A tryptophan on a helix of the target, RNase H, stood out at the site where a 78-residue helical minibinder was modelled. Around it lay a second tryptophan, several leucines and isoleucines, and some charged side chains. All structures and binding effects described here were inferred by computation, and none was observed experimentally.

Target sequence: MTRATVITDASFCDRTKAAGWAAWVRIDGMAEPIKRYGSFSDAVSTSSEAEKKAALNGIWIAAQYGATEILLQSDCLAVVHLIDGTTKKRAPLDQWHRWCASIGILGLDLKSRHVRGHTSKKDARSHVNRWCDKHANKARMGKA

Starting binder sequence: MLKEILIEEAKKAKSMIEFFDTPLMKVVYEFSKKASEEEKEILRKYLRKFIQNGDEEALIEVIKLIEENEGFFDLLLN

Computed backbone of the complex, before any changes:
Amino acid sequence: MTRATVITDASFCDRTKAAGWAAWVRIDGMAEPIKRYGSFSDAVSTSSEAEKKAALNGIWIAAQYGATEILLQSDCLAVVHLIDGTTKKRAPLDQWHRWCASIGILGLDLKSRHVRGHTSKKDARSHVNRWCDKHANKARMGKA
Amino acid sequence: MLKEILIEEAKKAKSMIEFFDTPLMKVVYEFSKKASEEEKEILRKYLRKFIQNGDEEALIEVIKLIEENEGFFDLLLN
């Protein structure tokens, strides 16, 4: 079983509905993390939706690299609650039910950790969070 | 002909949301509600192969499993 750590962020402009995402994916056994960012192909209506879709993009990358045990780290509680729904201990109350059930069909073991998006610490995790924030914003503004 | 369309649409997915929203995965979701544990293991095996390797033969195996349950693919036409 291959483990991954996934850190994601999204950027969303409420006025224009422009959105971007970034994902940093560490696969256990690989020397370098996978770094991706971009815009969304479908319209995004809220900041919370953007964060959820960014998280699912990060999980997709991890799954493509063979990860079956995935720890997602996010500063968005809506993302944490979405991931909790994949264990069936907290069923989603909205449109995400089918996606959570489909994670179960794939047999992916998802866990989440709520992290603060801002910290004064100068450690590796804070550096990754800043990288994700910067590139989600860059993607939202079309500066890929 | 229908099988080829389902496979080609699944191959276009660039994200988890796009993959789960393909017609094939919507049928898989409905099938999974009444699938046996053995059938669920088969789905998991082949869907993971496709996601990891782009192996379209894995999707053919998924479709074969579902076809044994007469009527599932007719839902895509309605």

That first tryptophan was the target's W60. Each step mutated the baseline, meaning the best binder so far, and was compared with it.

## Step 1: S15K

The binder's S15, in a loop, only grazed the target's N57 and W60. With S15K, the design was a poorer predicted binder. Lysine added just faint contacts with target S39, F40 and S41, while binder F20 lost its hold on target R98, W99 and I103. The long, charged side chain may have shifted the adjoining helix.

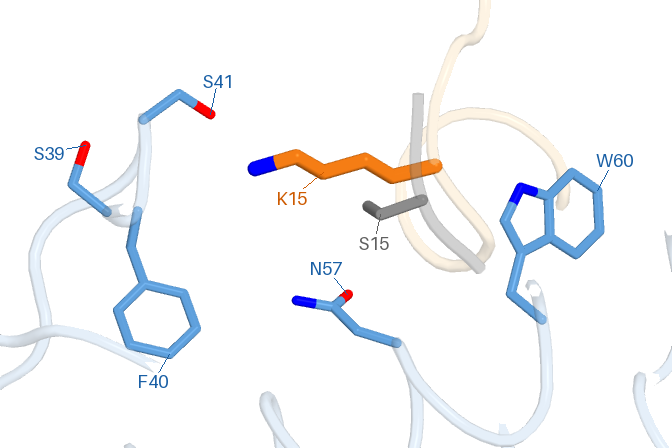
S15K beside target S39, F40, S41, N57 and W60, with the old side chain gray, the new one orange and target residues blue. Only one of the repeated predictions is pictured each time, with dashes for its possible hydrogen bonds; some don't hold up in repeat predictions, and the text doesn't count them.

## Step 2: A13S and F19L

Binder A13 brushed the target's W60, and F19, in helix 2, rested against it. Together, A13S and F19L were predicted to destabilize the complex greatly. Leucine still reached W60, but serine made no steady contact, and binder M16 lost target L56 and I59. Losing the aromatic ring may have loosened this patch, though neither mutation was tested alone.

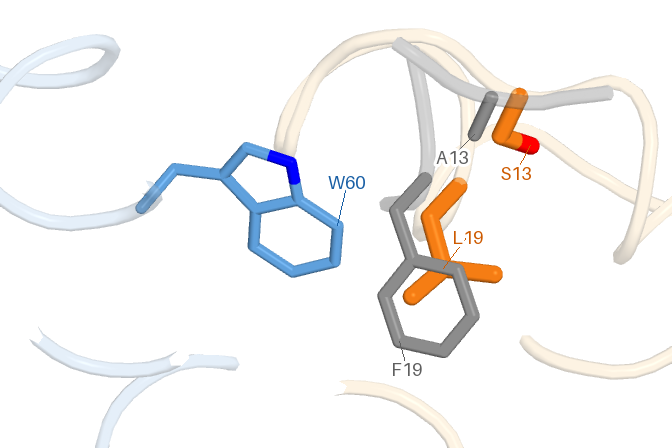
F19L and A13S with target W60.

## Step 3: F20K and R44Y

Binder F20 lay among target W99, S102, I103 and L106, with a backbone hydrogen bond to R98, while binder R44 touched target L106 and G107. The F20K and R44Y variant was far less likely to bind, by the model. It could not be placed reliably. A charge in phenylalanine's hydrophobic niche was a plausible cause, although R44Y may have contributed.

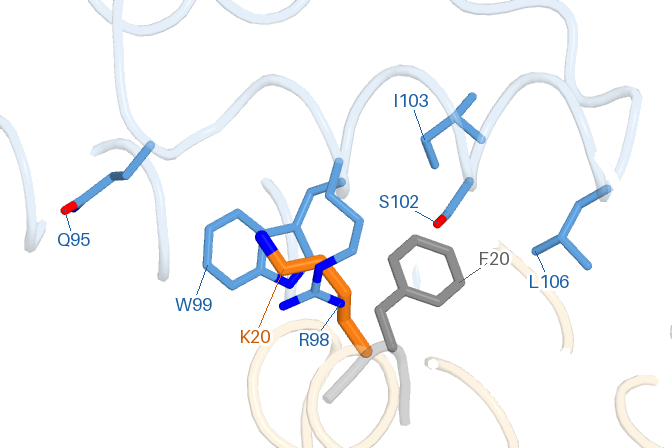
F20K laid onto the baseline's pose, among target R98, W99, S102, I103 and L106.

## Step 4: R48T and I51W

In binder helix 4, R48 touched target T68 and hydrogen-bonded to the backbone of L106 and G107. Binder I51 sat between target W60, A63, Q64 and L106. R48T with I51W gave a much poorer predicted binder, whose position was uncertain. Threonine was probably too short for those hydrogen bonds, and tryptophan may have been too bulky.

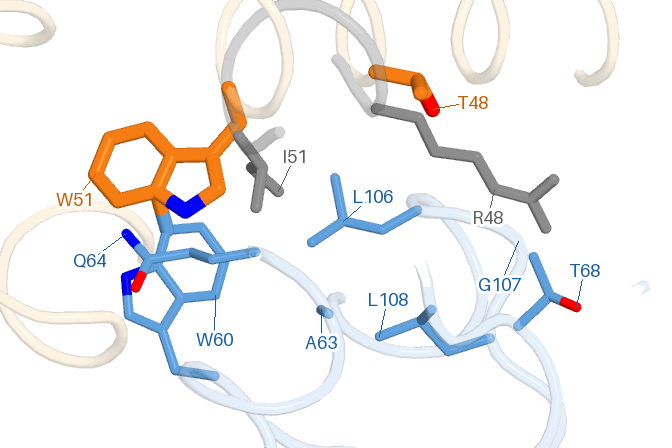
I51W and R48T with target W60, A63, Q64, T68, L106 and G107.

## Step 5: F19K

F19K replaced the binder ring that leaned on target W60. The variant was predicted to bind far worse, and no dependable arrangement of the complex emerged. This single mutation suggested that a flexible, charged chain could not substitute for an aromatic surface against tryptophan.

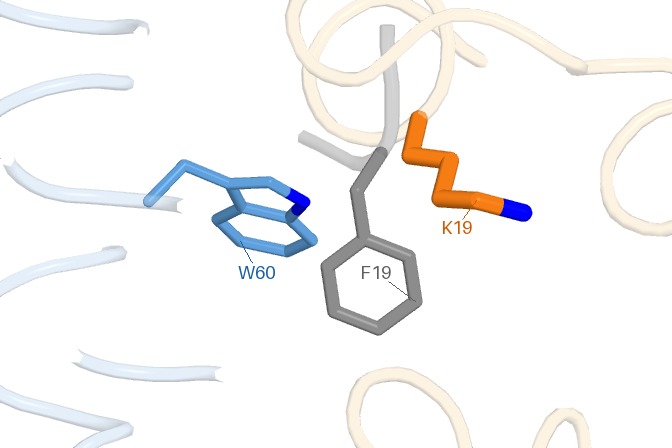
F19K beside target W60.

## Step 6: F20Y and Y29R

F20Y added a hydroxyl to the binder ring among target W99, S102, I103 and L106, and Y29R replaced a helix 3 tyrosine touching target R98 and A101. The result was expected to be a much weaker binder. Y20 kept only W99 and S102, while R29 met target I105 and R98, bringing positive charges together. Either repulsion or a poorly accommodated hydroxyl could have been responsible.

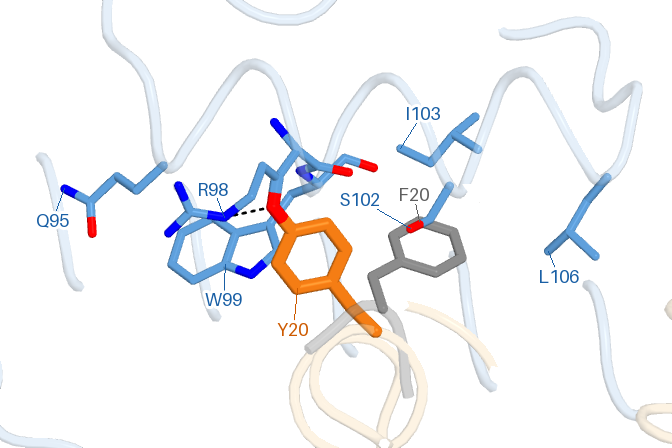
F20Y among target R98, W99, S102, I103 and L106.

## Step 7: S15V

S15V put a branched, nonpolar side chain where the binder's serine had skimmed target N57 and W60. It was predicted to destabilize the complex. Valine settled against N57, but binder M16 lost target L56, suggesting that the new contact came at its neighbour's expense.

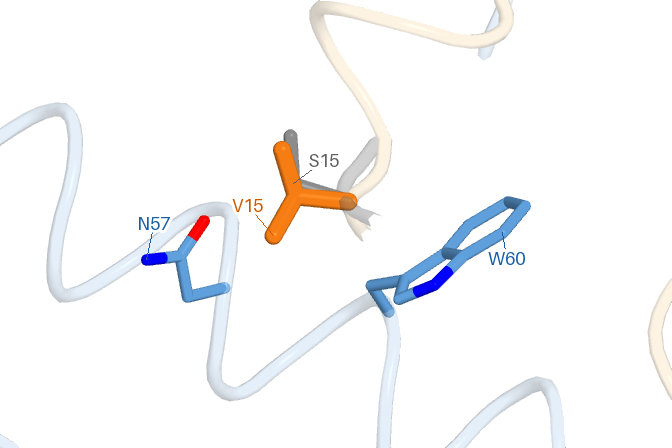
S15V with target N57 and W60.

## Step 8: Q52Y

Binder Q52, in helix 4, lay against G66 in a target loop. Q52Y left the design far less likely to bind, by the model, and without a trustworthy placement. There may have been too little room for a rigid ring so near the target's backbone.

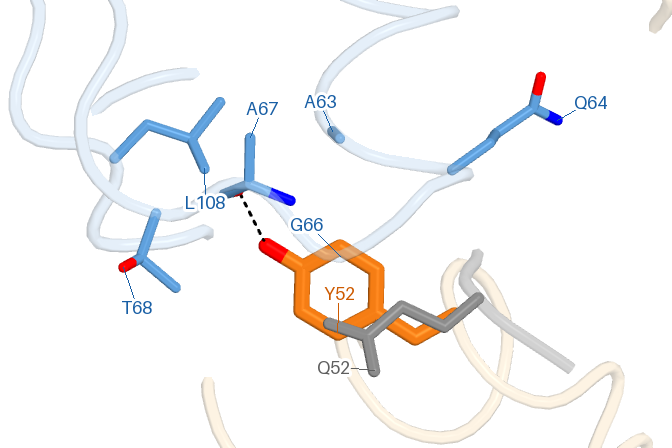
Q52Y near target A63, Q64, G66 and T68.

## Step 9: I51F

I51F exchanged the binder isoleucine between target W60, A63, Q64 and L106 for an aromatic residue. This was a far poorer predicted binder. Phenylalanine retained only W60 and A63, and binder R48 came away from target T68. Shape appeared to matter here as well as hydrophobicity.

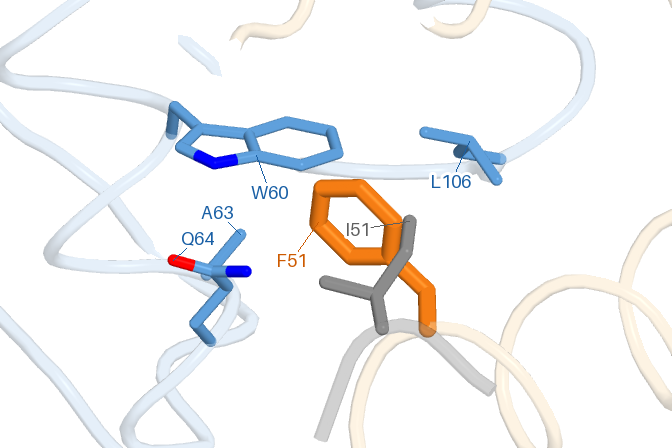
I51F among target W60, A63, Q64 and L106.

## Step 10: S15I

The binder's S15, in glancing contact with target N57 and W60, became isoleucine. The design was predicted to bind much worse. I15 pressed on N57 and binder Q52 gained target Q64, but binder R48 lost target T68. A branched hydrophobe may have strained the loop, though the contacts did not explain the size of the drop.

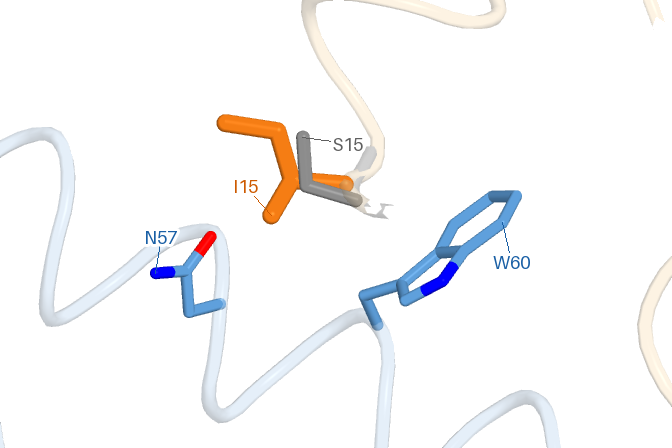
S15I with target N57 and W60.

## Step 11: S15A and Y29N

S15A removed the binder hydroxyl near target N57 and W60, and Y29N removed the ring against target R98 and A101. The variant was expected to be a weaker binder. Alanine kept serine's faint contacts, N29 hydrogen-bonded to target S102, and binder R44 gained a hydrogen bond to the backbone of target I105. These bonds apparently did not repay the loss of the ring, the hydroxyl or both.

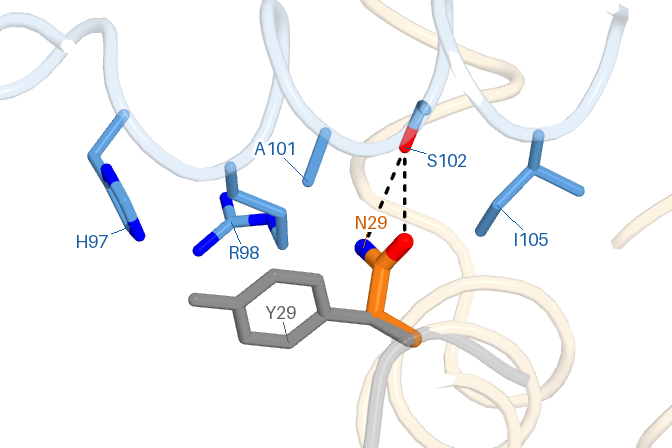
Y29N with target R98, A101, S102 and I105.

## Step 12: L47Y and I51V

Binder L47 and I51 both touched target L106, with I51 also reaching W60, A63 and Q64. The combination of L47Y and I51V was predicted to destabilize the complex severely. The binder's position became uncertain. Enlarging one side chain while shortening the other may have spoiled the fit around L106.

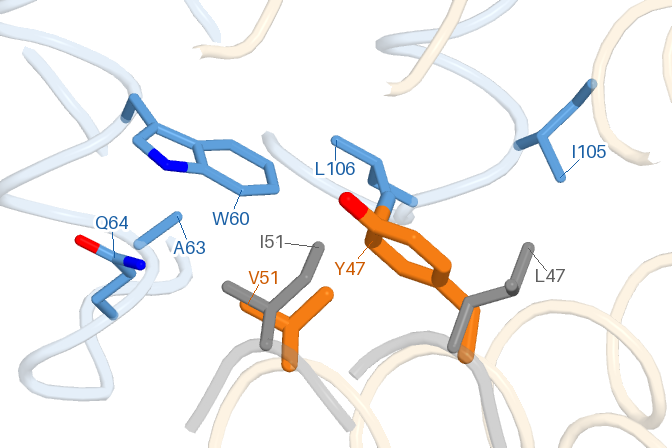
I51V and L47Y with target W60, A63, Q64, I105 and L106.

## Step 13: M25F

Binder M25, in helix 3, had no lasting contact with the target. M25F produced a better predicted binder and became the baseline. The ring lay against target S102 and I105, although binder V28 lost I105 and binder M16 lost target L56. Phenylalanine probably covered surface that the flexible methionine had left open.

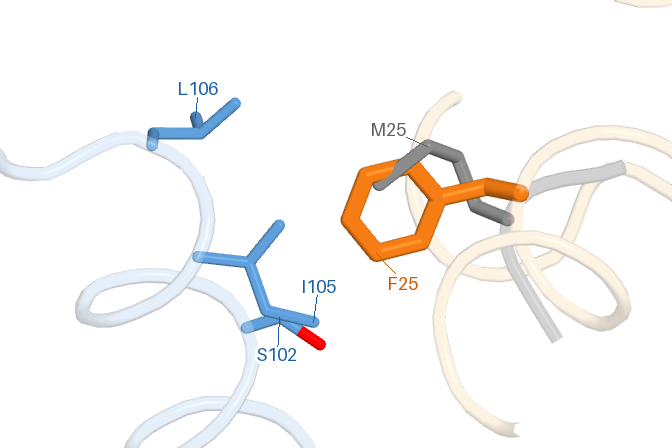
M25F with target S102, I105 and L106.

## Step 14: S15N and I17E

In this baseline, binder S15 grazed target N57 and W60, and binder I17 touched target K53 and L56. With S15N and I17E, the design was predicted to bind better, and both mutations were carried forward.

N15 kept the same light contacts. E17 formed a salt bridge with K53 and lay against target W99, despite the nearby negative charge of target D42. Binder M16 regained L56, while binder F20 and D21 lost their bonds to target R98. The new salt bridge was a plausible source of the gain, but the mutations were not tested separately.

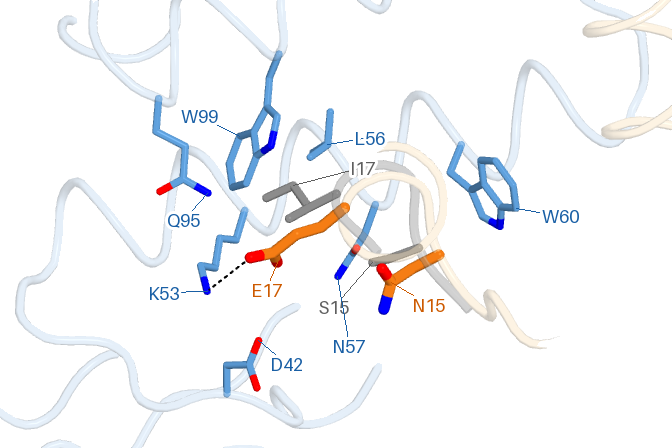
I17E and S15N with target D42, K53, L56, N57, W60 and W99.

## Step 15: D21N

D21N removed the charge from binder D21, which by then had no steady partner on the target. The variant was about as likely to bind, by the model, and the baseline stayed. Asparagine found no partner either, consistent with a position that contributed little in this arrangement.

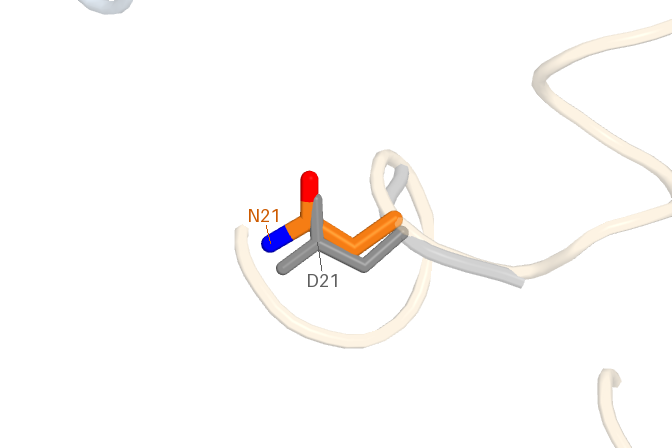
D21N, with no target residue close enough to be drawn.

## Step 16: Y29E and R44A

Binder Y29 now touched target A101 and I105, and binder R44 touched target L106 and G107. Y29E with R44A was predicted to bind about equally well and was not kept. E29 retained I105, formed a salt bridge with target R98 and hydrogen-bonded to S102. A44 kept L106, and binder R48 gained packing against target L106 and L108. Gains and losses may have cancelled.

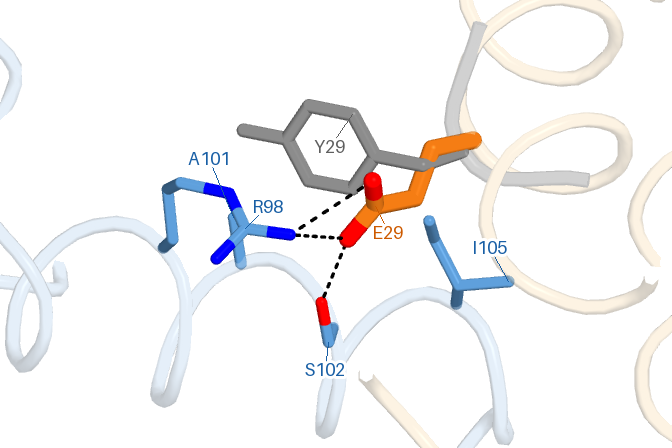
Y29E with target R98, A101, S102 and I105.

## Step 17: F20I

F20I replaced the binder ring spanning target W99, S102, I103 and L106. The design was expected to be a far weaker binder. Isoleucine met target Q95, R98 and W99 instead, and binder M16 lost target I59 and I103. Restored bonds from binder positions 20 and 21 to R98 did not compensate, probably because the shorter side chain left the hydrophobic niche underfilled.

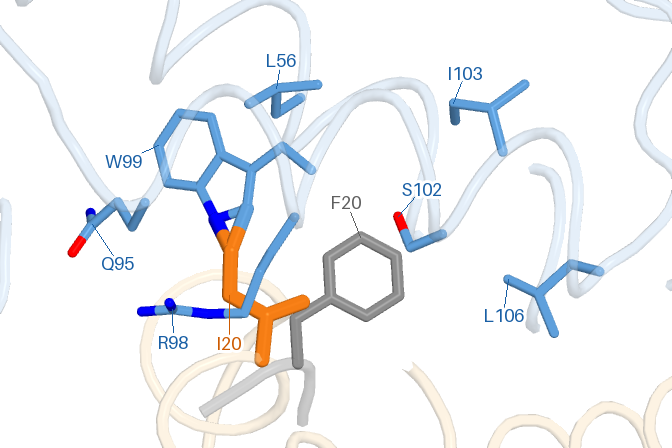
F20I among target Q95, R98, W99, S102, I103 and L106.

## Step 18: K14F and F25N

Binder K14 made a backbone hydrogen bond to target W60, and binder F25 covered target S102 and I105. K14F and F25N together gave a much poorer predicted binder. F14 had no steady contact, and N25 only hydrogen-bonded to S102. Despite some gains elsewhere, binder Y29, L47 and R48 lost target I105, L106 and T68, respectively. Removing the ring at 25 probably hurt, but the loop mutation may have too.

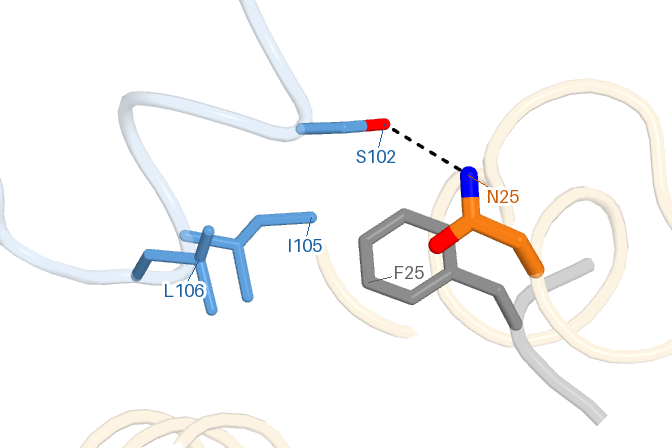
F25N with target S102, I105 and L106.

## The resulting design

The best design was the baseline from step 14, carrying S15N, I17E and M25F. It was predicted to bind far better than the starting binder, and its interface was modelled with confidence.

Final binder sequence: MLKEILIEEAKKAKNMEEFFDTPLFKVVYEFSKKASEEEKEILRKYLRKFIQNGDEEALIEVIKLIEENEGFFDLLLN

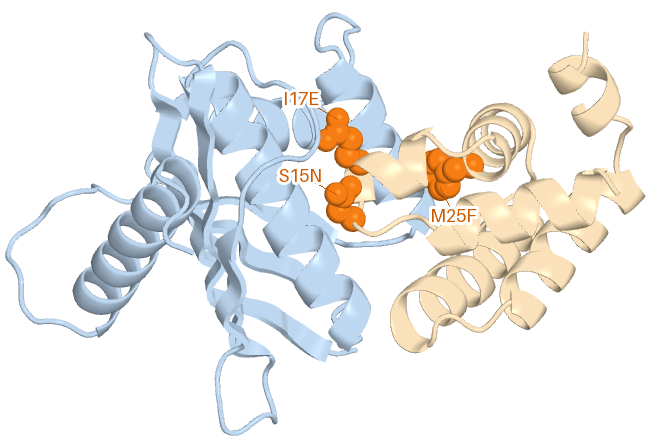
The final complex, with the target pale blue, the binder pale orange and the side chains changed by S15N, I17E and M25F as orange spheres.

## What the predictions favored

The predictions favored a closely fitted hydrophobic centre. Binder M16 covered target L56, I59, W60 and I103, while binder I51 bridged target W60 and L106, supported by binder L47. Phenylalanine suited binder position 19 against target W60, position 20 between target W99 and L106, and position 25 over target S102 and I105.

At the edges, they favored keeping binder R48, hydrogen-bonded to the target's L106 backbone, and Q52 beside target G66. Glutamate at binder 17, facing target K53, was favored in combination with asparagine at 15, where a small, neutral, polar residue seemed to fit best. The binder tolerated D21N, as well as Y29E paired with R44A.

The predictions argued against lysine or branched hydrophobes at binder position 15, aromatic rings at 51 or 52, and replacing the phenylalanines at 19, 20 or 25. Added polar bonds generally did not rescue designs that gave up packing in the hydrophobic centre.